The surface this binder covers is made of loops and short stretches of strand on a lipoyl-binding domain-containing protein from Actinopolyspora. Prolines and phenylalanines give it a greasy patch, with polar and charged side chains nearby. The binder is a 73-residue minibinder that meets it with two helices.

Target sequence: MTELLYCAEHPDRAPGNTRAVLVRWLATEGSLVRAGQPLAEVRRGRRHEHVRALATGTLHQQVRVGEPLFPGFPVGLIE

Starting binder: SEELEEELEDLLENLAEYTEGMPEIMEKRKERVRESGGSSRAVLFYIRTKETFIRLIGETMEEIAEVEAELAQ

Folding the sequences together gives this model.
Amino acid sequence: MTELLYCAEHPDRAPGNTRAVLVRWLATEGSLVRAGQPLAEVRRGRRHEHVRALATGTLHQQVRVGEPLFPGFPVGLIE
Amino acid sequence: SEELEEELEDLLENLAEYTEGMPEIMEKRKERVRESGGSSRAVLFYIRTKETFIRLIGETMEEIAEVEAELAQ
Repeated sequence: MTELLYCAEHPDRAPGNTRAVLVRWLATEGSLVRAGQPLAEVRRGRRHEHVRALATGTLHQQVRVGEPLFPGFPVGLIE
Repeated sequence: SEELEEELEDLLENLAEYTEGMPEIMEKRKERVRESGGSSRAVLFYIRTKETFIRLIGETMEEIAEVEAELAQ
């Protein structure tokens, strides 16, 4: 089981100052995903970022659209 | 040093964001555990989220202490 983490794609001087929000999932709950595949869109300030799979497996979404996020936090699981 | 003072300000803002956000986010994770009837995935996600908050808060406090020590030299 591998955690799916939101990693900021454009770190800045104060990366935790701006909460991010989950905009949408690009892969559905229970689908097979592959390493490197973009799975979700996140907005942080004016930036749009992606959460990418770090492993191949079945996606389990654990954060809902509109929920706040911080960089480095888990947003799902891959089995 | 202006760069160190700027870094300290950023770290303090990050710490404030984590500590203000933790109760809100952890409550949402508790809701997921309740909604799932205590499923193993929801419980694991709750635990991992809490561990991540604790780790990042601790790391931020360590960085603050390091920067404060450098500013005092």

The structures and effects described here all come from computation, not from experiment. Each variant is compared with the parent sequence, the best design so far, and replaces it only if it does better. Substitutions always refer to the binder.

The binder with N14E+R41S is predicted to underperform the parent sequence. In the parent, N14 on the first helix grazes the target's A14, P15 and G16. R41, on the second, hydrogen-bonds to the target's H60, lies against L77 and forms a salt bridge with E79. Serine is probably too short for that job, but the variant cannot be placed reliably, and neither substitution can be singled out.

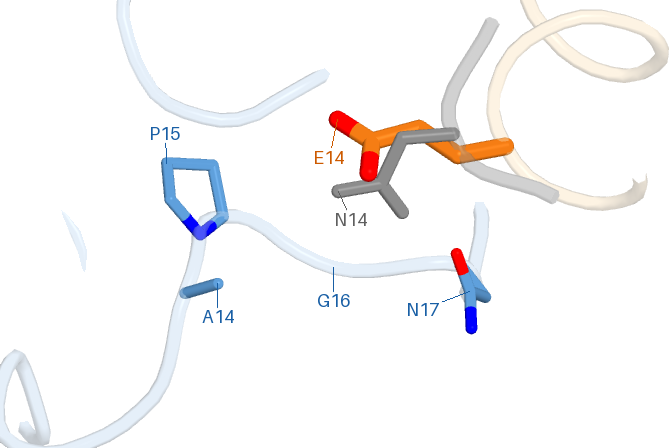
N14E beside target residues A14 to N17, with the old side chain in gray, the new one in orange and the target's residues in blue. These views use one predicted model apiece and draw its polar contacts as dashes; a bond that most other predictions lack is treated as absent in the text.

G21A is predicted to enhance affinity. The glycine only brushes the target's R19, whereas alanine sets a methyl group against F70. That nonpolar contact, along with alanine's preference for helices, plausibly outweighs a salt bridge lost between binder E24 and target R19. G21A is carried forward.

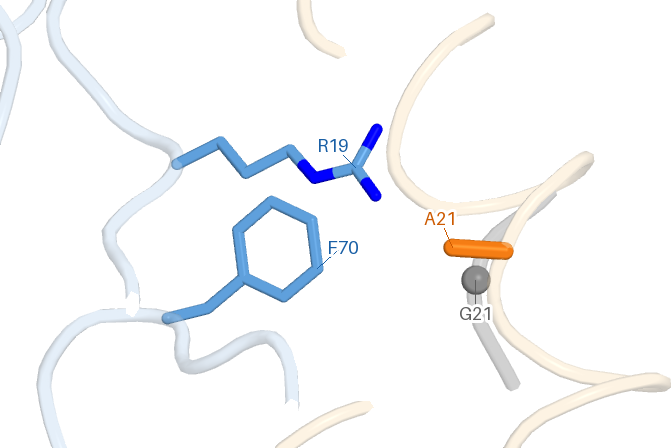
G21A with the target's R19 and F70.

R48N is expected to leave the binder holding the target less tightly. Arginine reaches from the second helix to rest on the target's P74 and pair with the negative charge of E3. The shorter, neutral asparagine manages only a hydrogen bond to E3, so both reach and charge may matter.

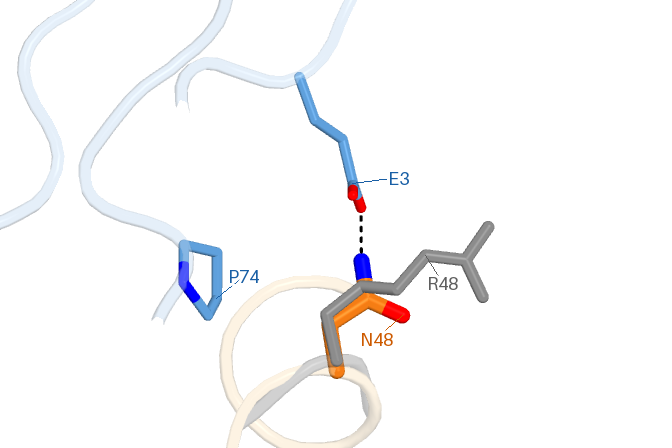
R48N with the target's E3 and P74.

With F45S, predicted binding moves downward. The phenylalanine ring, on the second helix, covers the target's Q62, V63 and P74, while serine touches only Q62. A small polar group likely leaves too much of this surface bare.

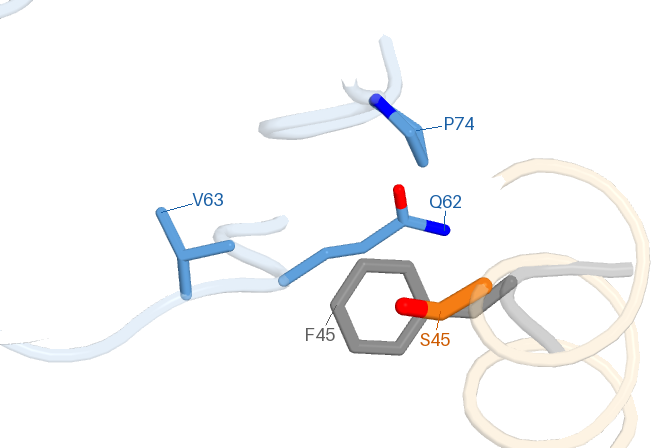
F45S with the target's Q62, V63 and P74.

Following E63N, computed binding is reduced. This glutamate, farther along the second helix, forms a salt bridge with the target's R13. Asparagine makes no lasting contact, and the lost charge pair is a possible cause, though contacts shift elsewhere too.

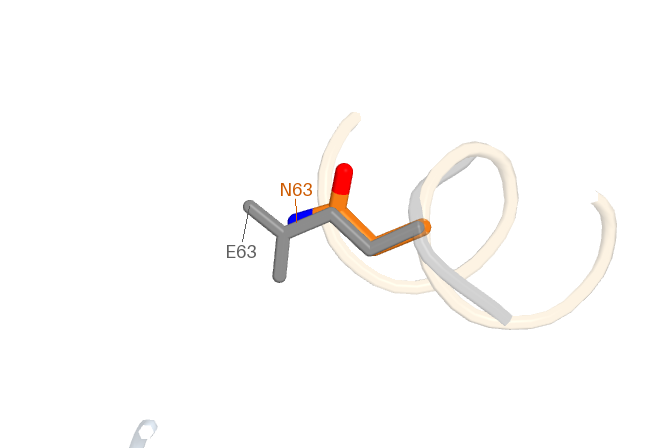
E63N, with the old binder laid onto the new pose and no target residue near enough to draw.

The binder with E7Y+N14D is predicted to outbind the parent sequence. E7 has no steady partner, but tyrosine lies against the target's R13 and P15. At position 14, a hydrogen bond to the target backbone moves from R13 to G16, and the aspartate also touches P15. Either substitution could help anchor the first helix to this loop, and both are kept.

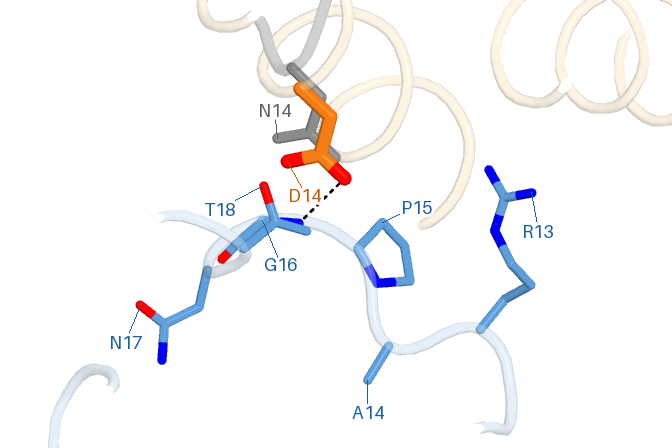
N14D beside target residues R13 to T18.

D14Q+R48M+R55Y is predicted to cut affinity sharply. Glutamine touches the target's T18 but gives up the bond to G16. Methionine lies against the target's E3, P74 and L77, yet has no charge to pair with E3. Position 55 goes from grazing the target to having no stable contact. The lost polar interactions are likely suspects, though their shares are unknown.

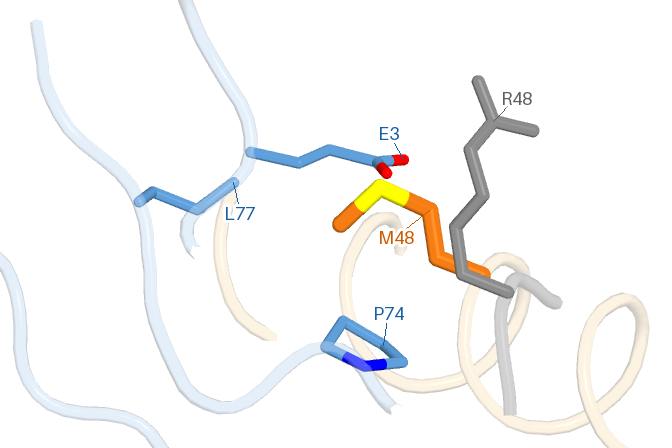
R48M with the target's E3, P74 and L77.

D10G+E17D is expected to tighten the binder's hold. Glycine only skims the target's P15, which D10 rested against. The shorter acid at position 17 stays on the target's F70 but loses the salt bridge to R19. These thinner contacts do not explain the gain. Both substitutions join the parent sequence.

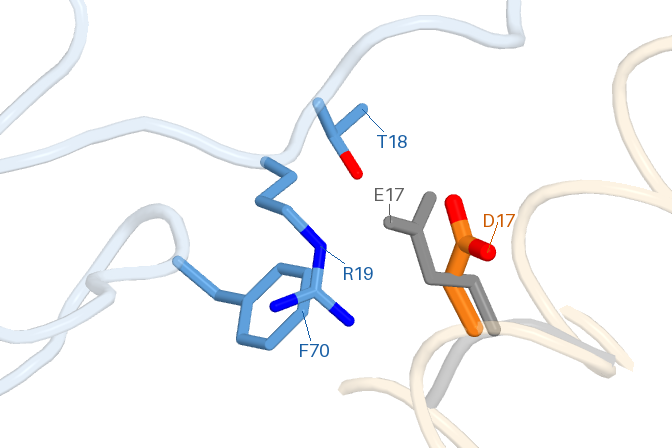
E17D with the target's T18, R19 and F70.

With T52A, predicted binding moves upward. Threonine, on the second helix, touches the target's F73 and hydrogen-bonds to the backbone of G72, whereas alanine keeps just the F73 contact. Meanwhile binder L56 reaches target P71, and binder D17 pairs with target R19. The smaller side chain may let the helices settle more snugly, and it is retained.

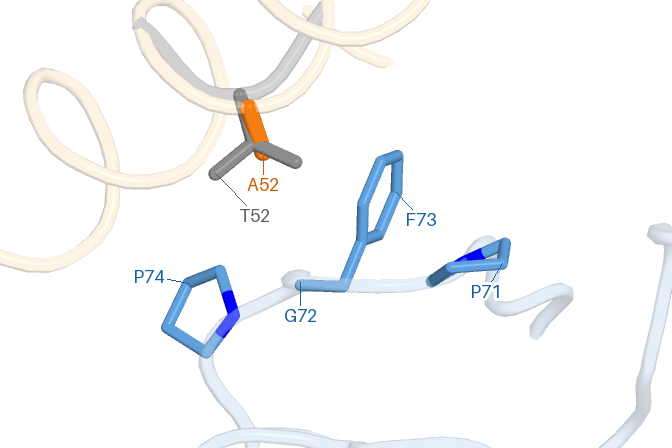
T52A beside target residues P71 to P74.

Following D14T+I25Q+F45L, computed binding is greatly reduced. Threonine loses the bond to the target's G16. On the same helix, polar glutamine hardly reaches P68 and leaves F73, both of which I25 covered. Leucine keeps the target's Q62 and P74 but misses V63. With contacts thinning at each site, no one substitution can be blamed.

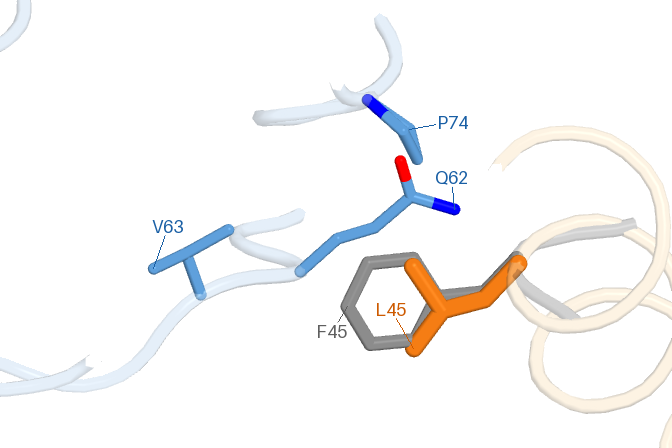
F45L with the target's Q62, V63 and P74.

The binder with L56H is predicted to fall far short of the parent sequence. Leucine nestles against the target's F70 and P71, while histidine touches F73 instead. A rigid, more polar ring seems a poor fit for this greasy spot.

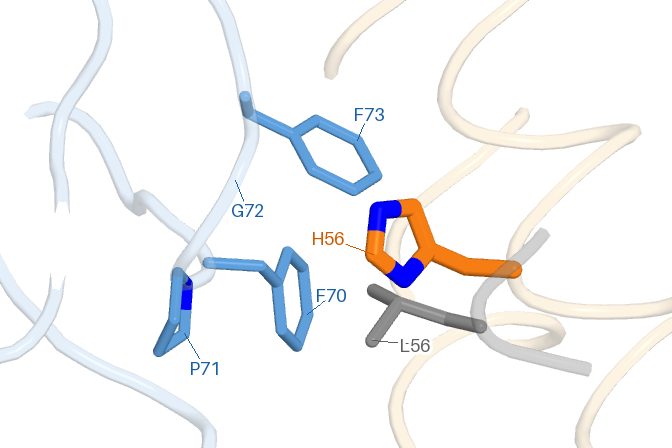
L56H beside target residues F70 to F73.

Y18F is predicted to be roughly neutral for affinity, and is not adopted. Dropping the hydroxyl on this first-helix residue removes a hydrogen bond to the target's T18, but the ring stays on F70 and also rests against T18. Binder D14 now hydrogen-bonds to T18, which may compensate.

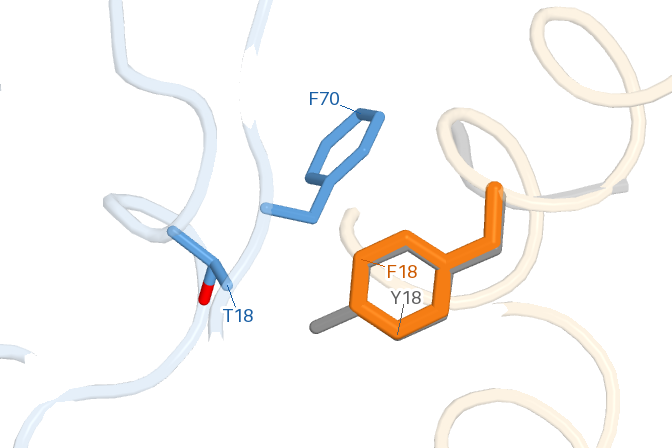
Y18F with the target's T18 and F70.

R41I+R48L is expected to loosen the binder's hold considerably. Isoleucine still touches the target's H60, but loses L77, the hydrogen bonds to H60 and Q62, and the salt bridge with E79. Leucine stays against the target's E3 and P74 without the charge pairing. Together they suggest that nonpolar contact is not enough beside these acidic residues.

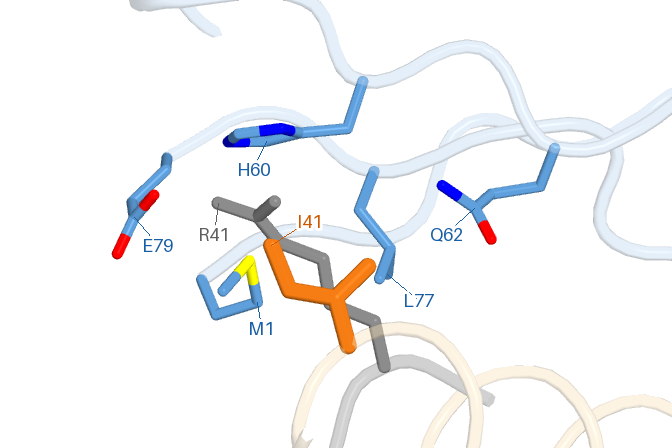
R41I with the target's M1, H60, Q62, L77 and E79.

With L12E+Y18F+A42M, predicted binding moves upward. Position 12 has no steady target contact before or after, and F18 again lies against the target's T18 and F70. Methionine reaches from the second helix to the target's Q62, which alanine did not. Since Y18F alone changes little, the new methionine contact is a tempting explanation, but L12E or the combination may contribute. All three are carried forward.

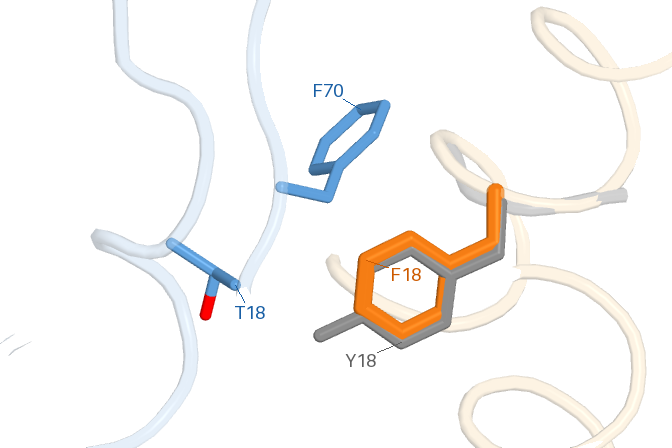
Y18F, made alongside L12E and A42M, with the target's T18 and F70.

Following D14F+R48K, computed binding is strongly reduced. Phenylalanine touches the target's N17 and F70 but cannot make aspartate's hydrogen bonds to G16 and T18, and binder Y7 and L11 slip off target P15. Lysine preserves the salt bridge to the target's E3 but loses P74. The bulky ring may disturb the first helix's seating, although the lysine could cost something too.

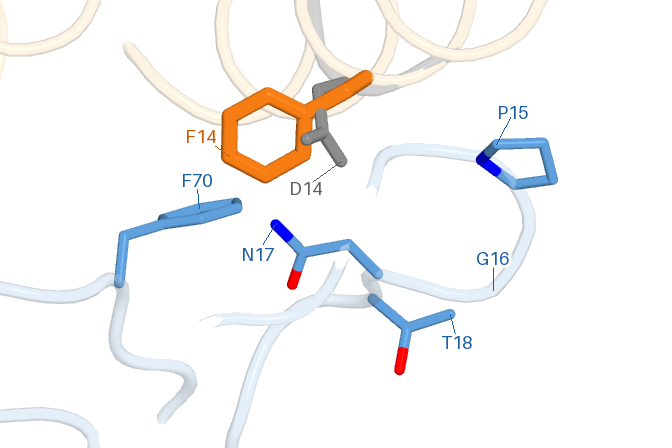
D14F with target residues P15 to T18 and F70.

The binder with D17Y is predicted to underperform the parent sequence by a wide margin. Tyrosine lies against the target's R19 and F70, but the salt bridge to R19 disappears. Binder D14 and F18 also lose target T18, and binder A21 loses F70. Because the earlier gain with E17D came without that salt bridge, crowding may matter as much as charge.

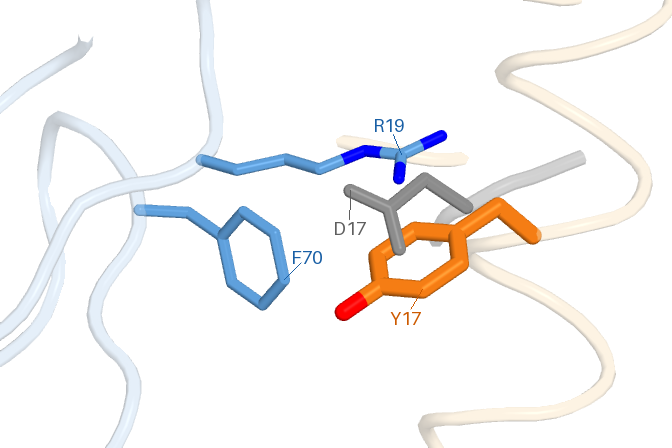
D17Y with the target's R19 and F70.

E13S+I25W+F45G is predicted to lower affinity steeply. Serine gives up a glancing contact with the target's G16. Tryptophan adds the target's L69 and F70 to isoleucine's P68 and F73, while glycine scarcely meets the surface F45 covered. Losing that ring fits the F45S result, though the tryptophan's own effect remains unknown.

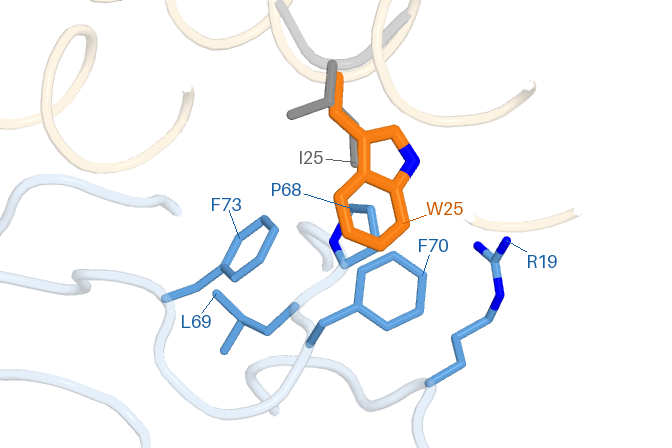
I25W with the target's R19, P68, L69, F70 and F73.

R55M is expected to leave the binder holding about as tightly as before, so the parent sequence stands. The arginine, on the second helix, only skims the target's G72, and methionine finds no lasting partner. There appears to be little at stake here.

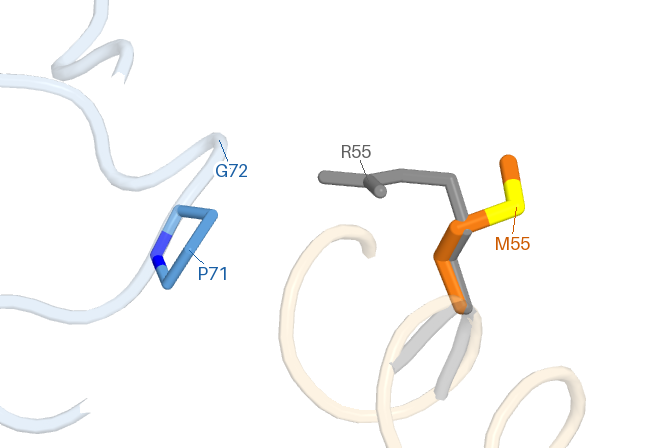
R55M with the target's P71 and G72.

The best design overall carries E7Y+D10G+L12E+N14D+E17D+Y18F+G21A+A42M+T52A. Its modelled interface is confident, and it is predicted to bind far better than the starting binder.

Final binder: SEELEEYLEGLEEDLADFTEAMPEIMEKRKERVRESGGSSRMVLFYIRTKEAFIRLIGETMEEIAEVEAELAQ

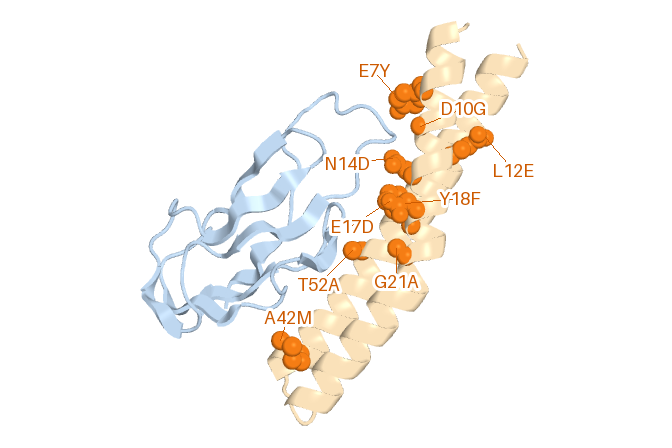
The final complex, with the target in pale blue, the binder in pale orange and the side chains that differ from the start as orange spheres.

The predictions favor a nonpolar center that fits closely over the target's P68, F70, P71, F73 and P74. On the binder, that means alanines at 21 and 52, leucine at 56, phenylalanine at 45, and either phenylalanine or tyrosine at 18. I25, T49 and F53 complete this cover, though none is tested alone.

Around that center, the favored design sets binder arginines 41 and 48 against the target's E79 and E3, and short acids at 14 and 17 against the loop from G16 to R19. Binder Y7 on target P15 and binder M42 on target Q62 belong to improved variants, but their individual worth is unresolved. Glutamate is preferred to asparagine at binder position 63, while position 55 accepts arginine or methionine.

The single substitutions argue against small polar side chains at binder positions 45 and 48, histidine at 56 and tyrosine at 17. The combined ones also caution against replacing D14 or R41. Added bulk is no guarantee of better predicted binding here, where adding or trimming a few atoms beside the target's phenylalanines can be enough to help.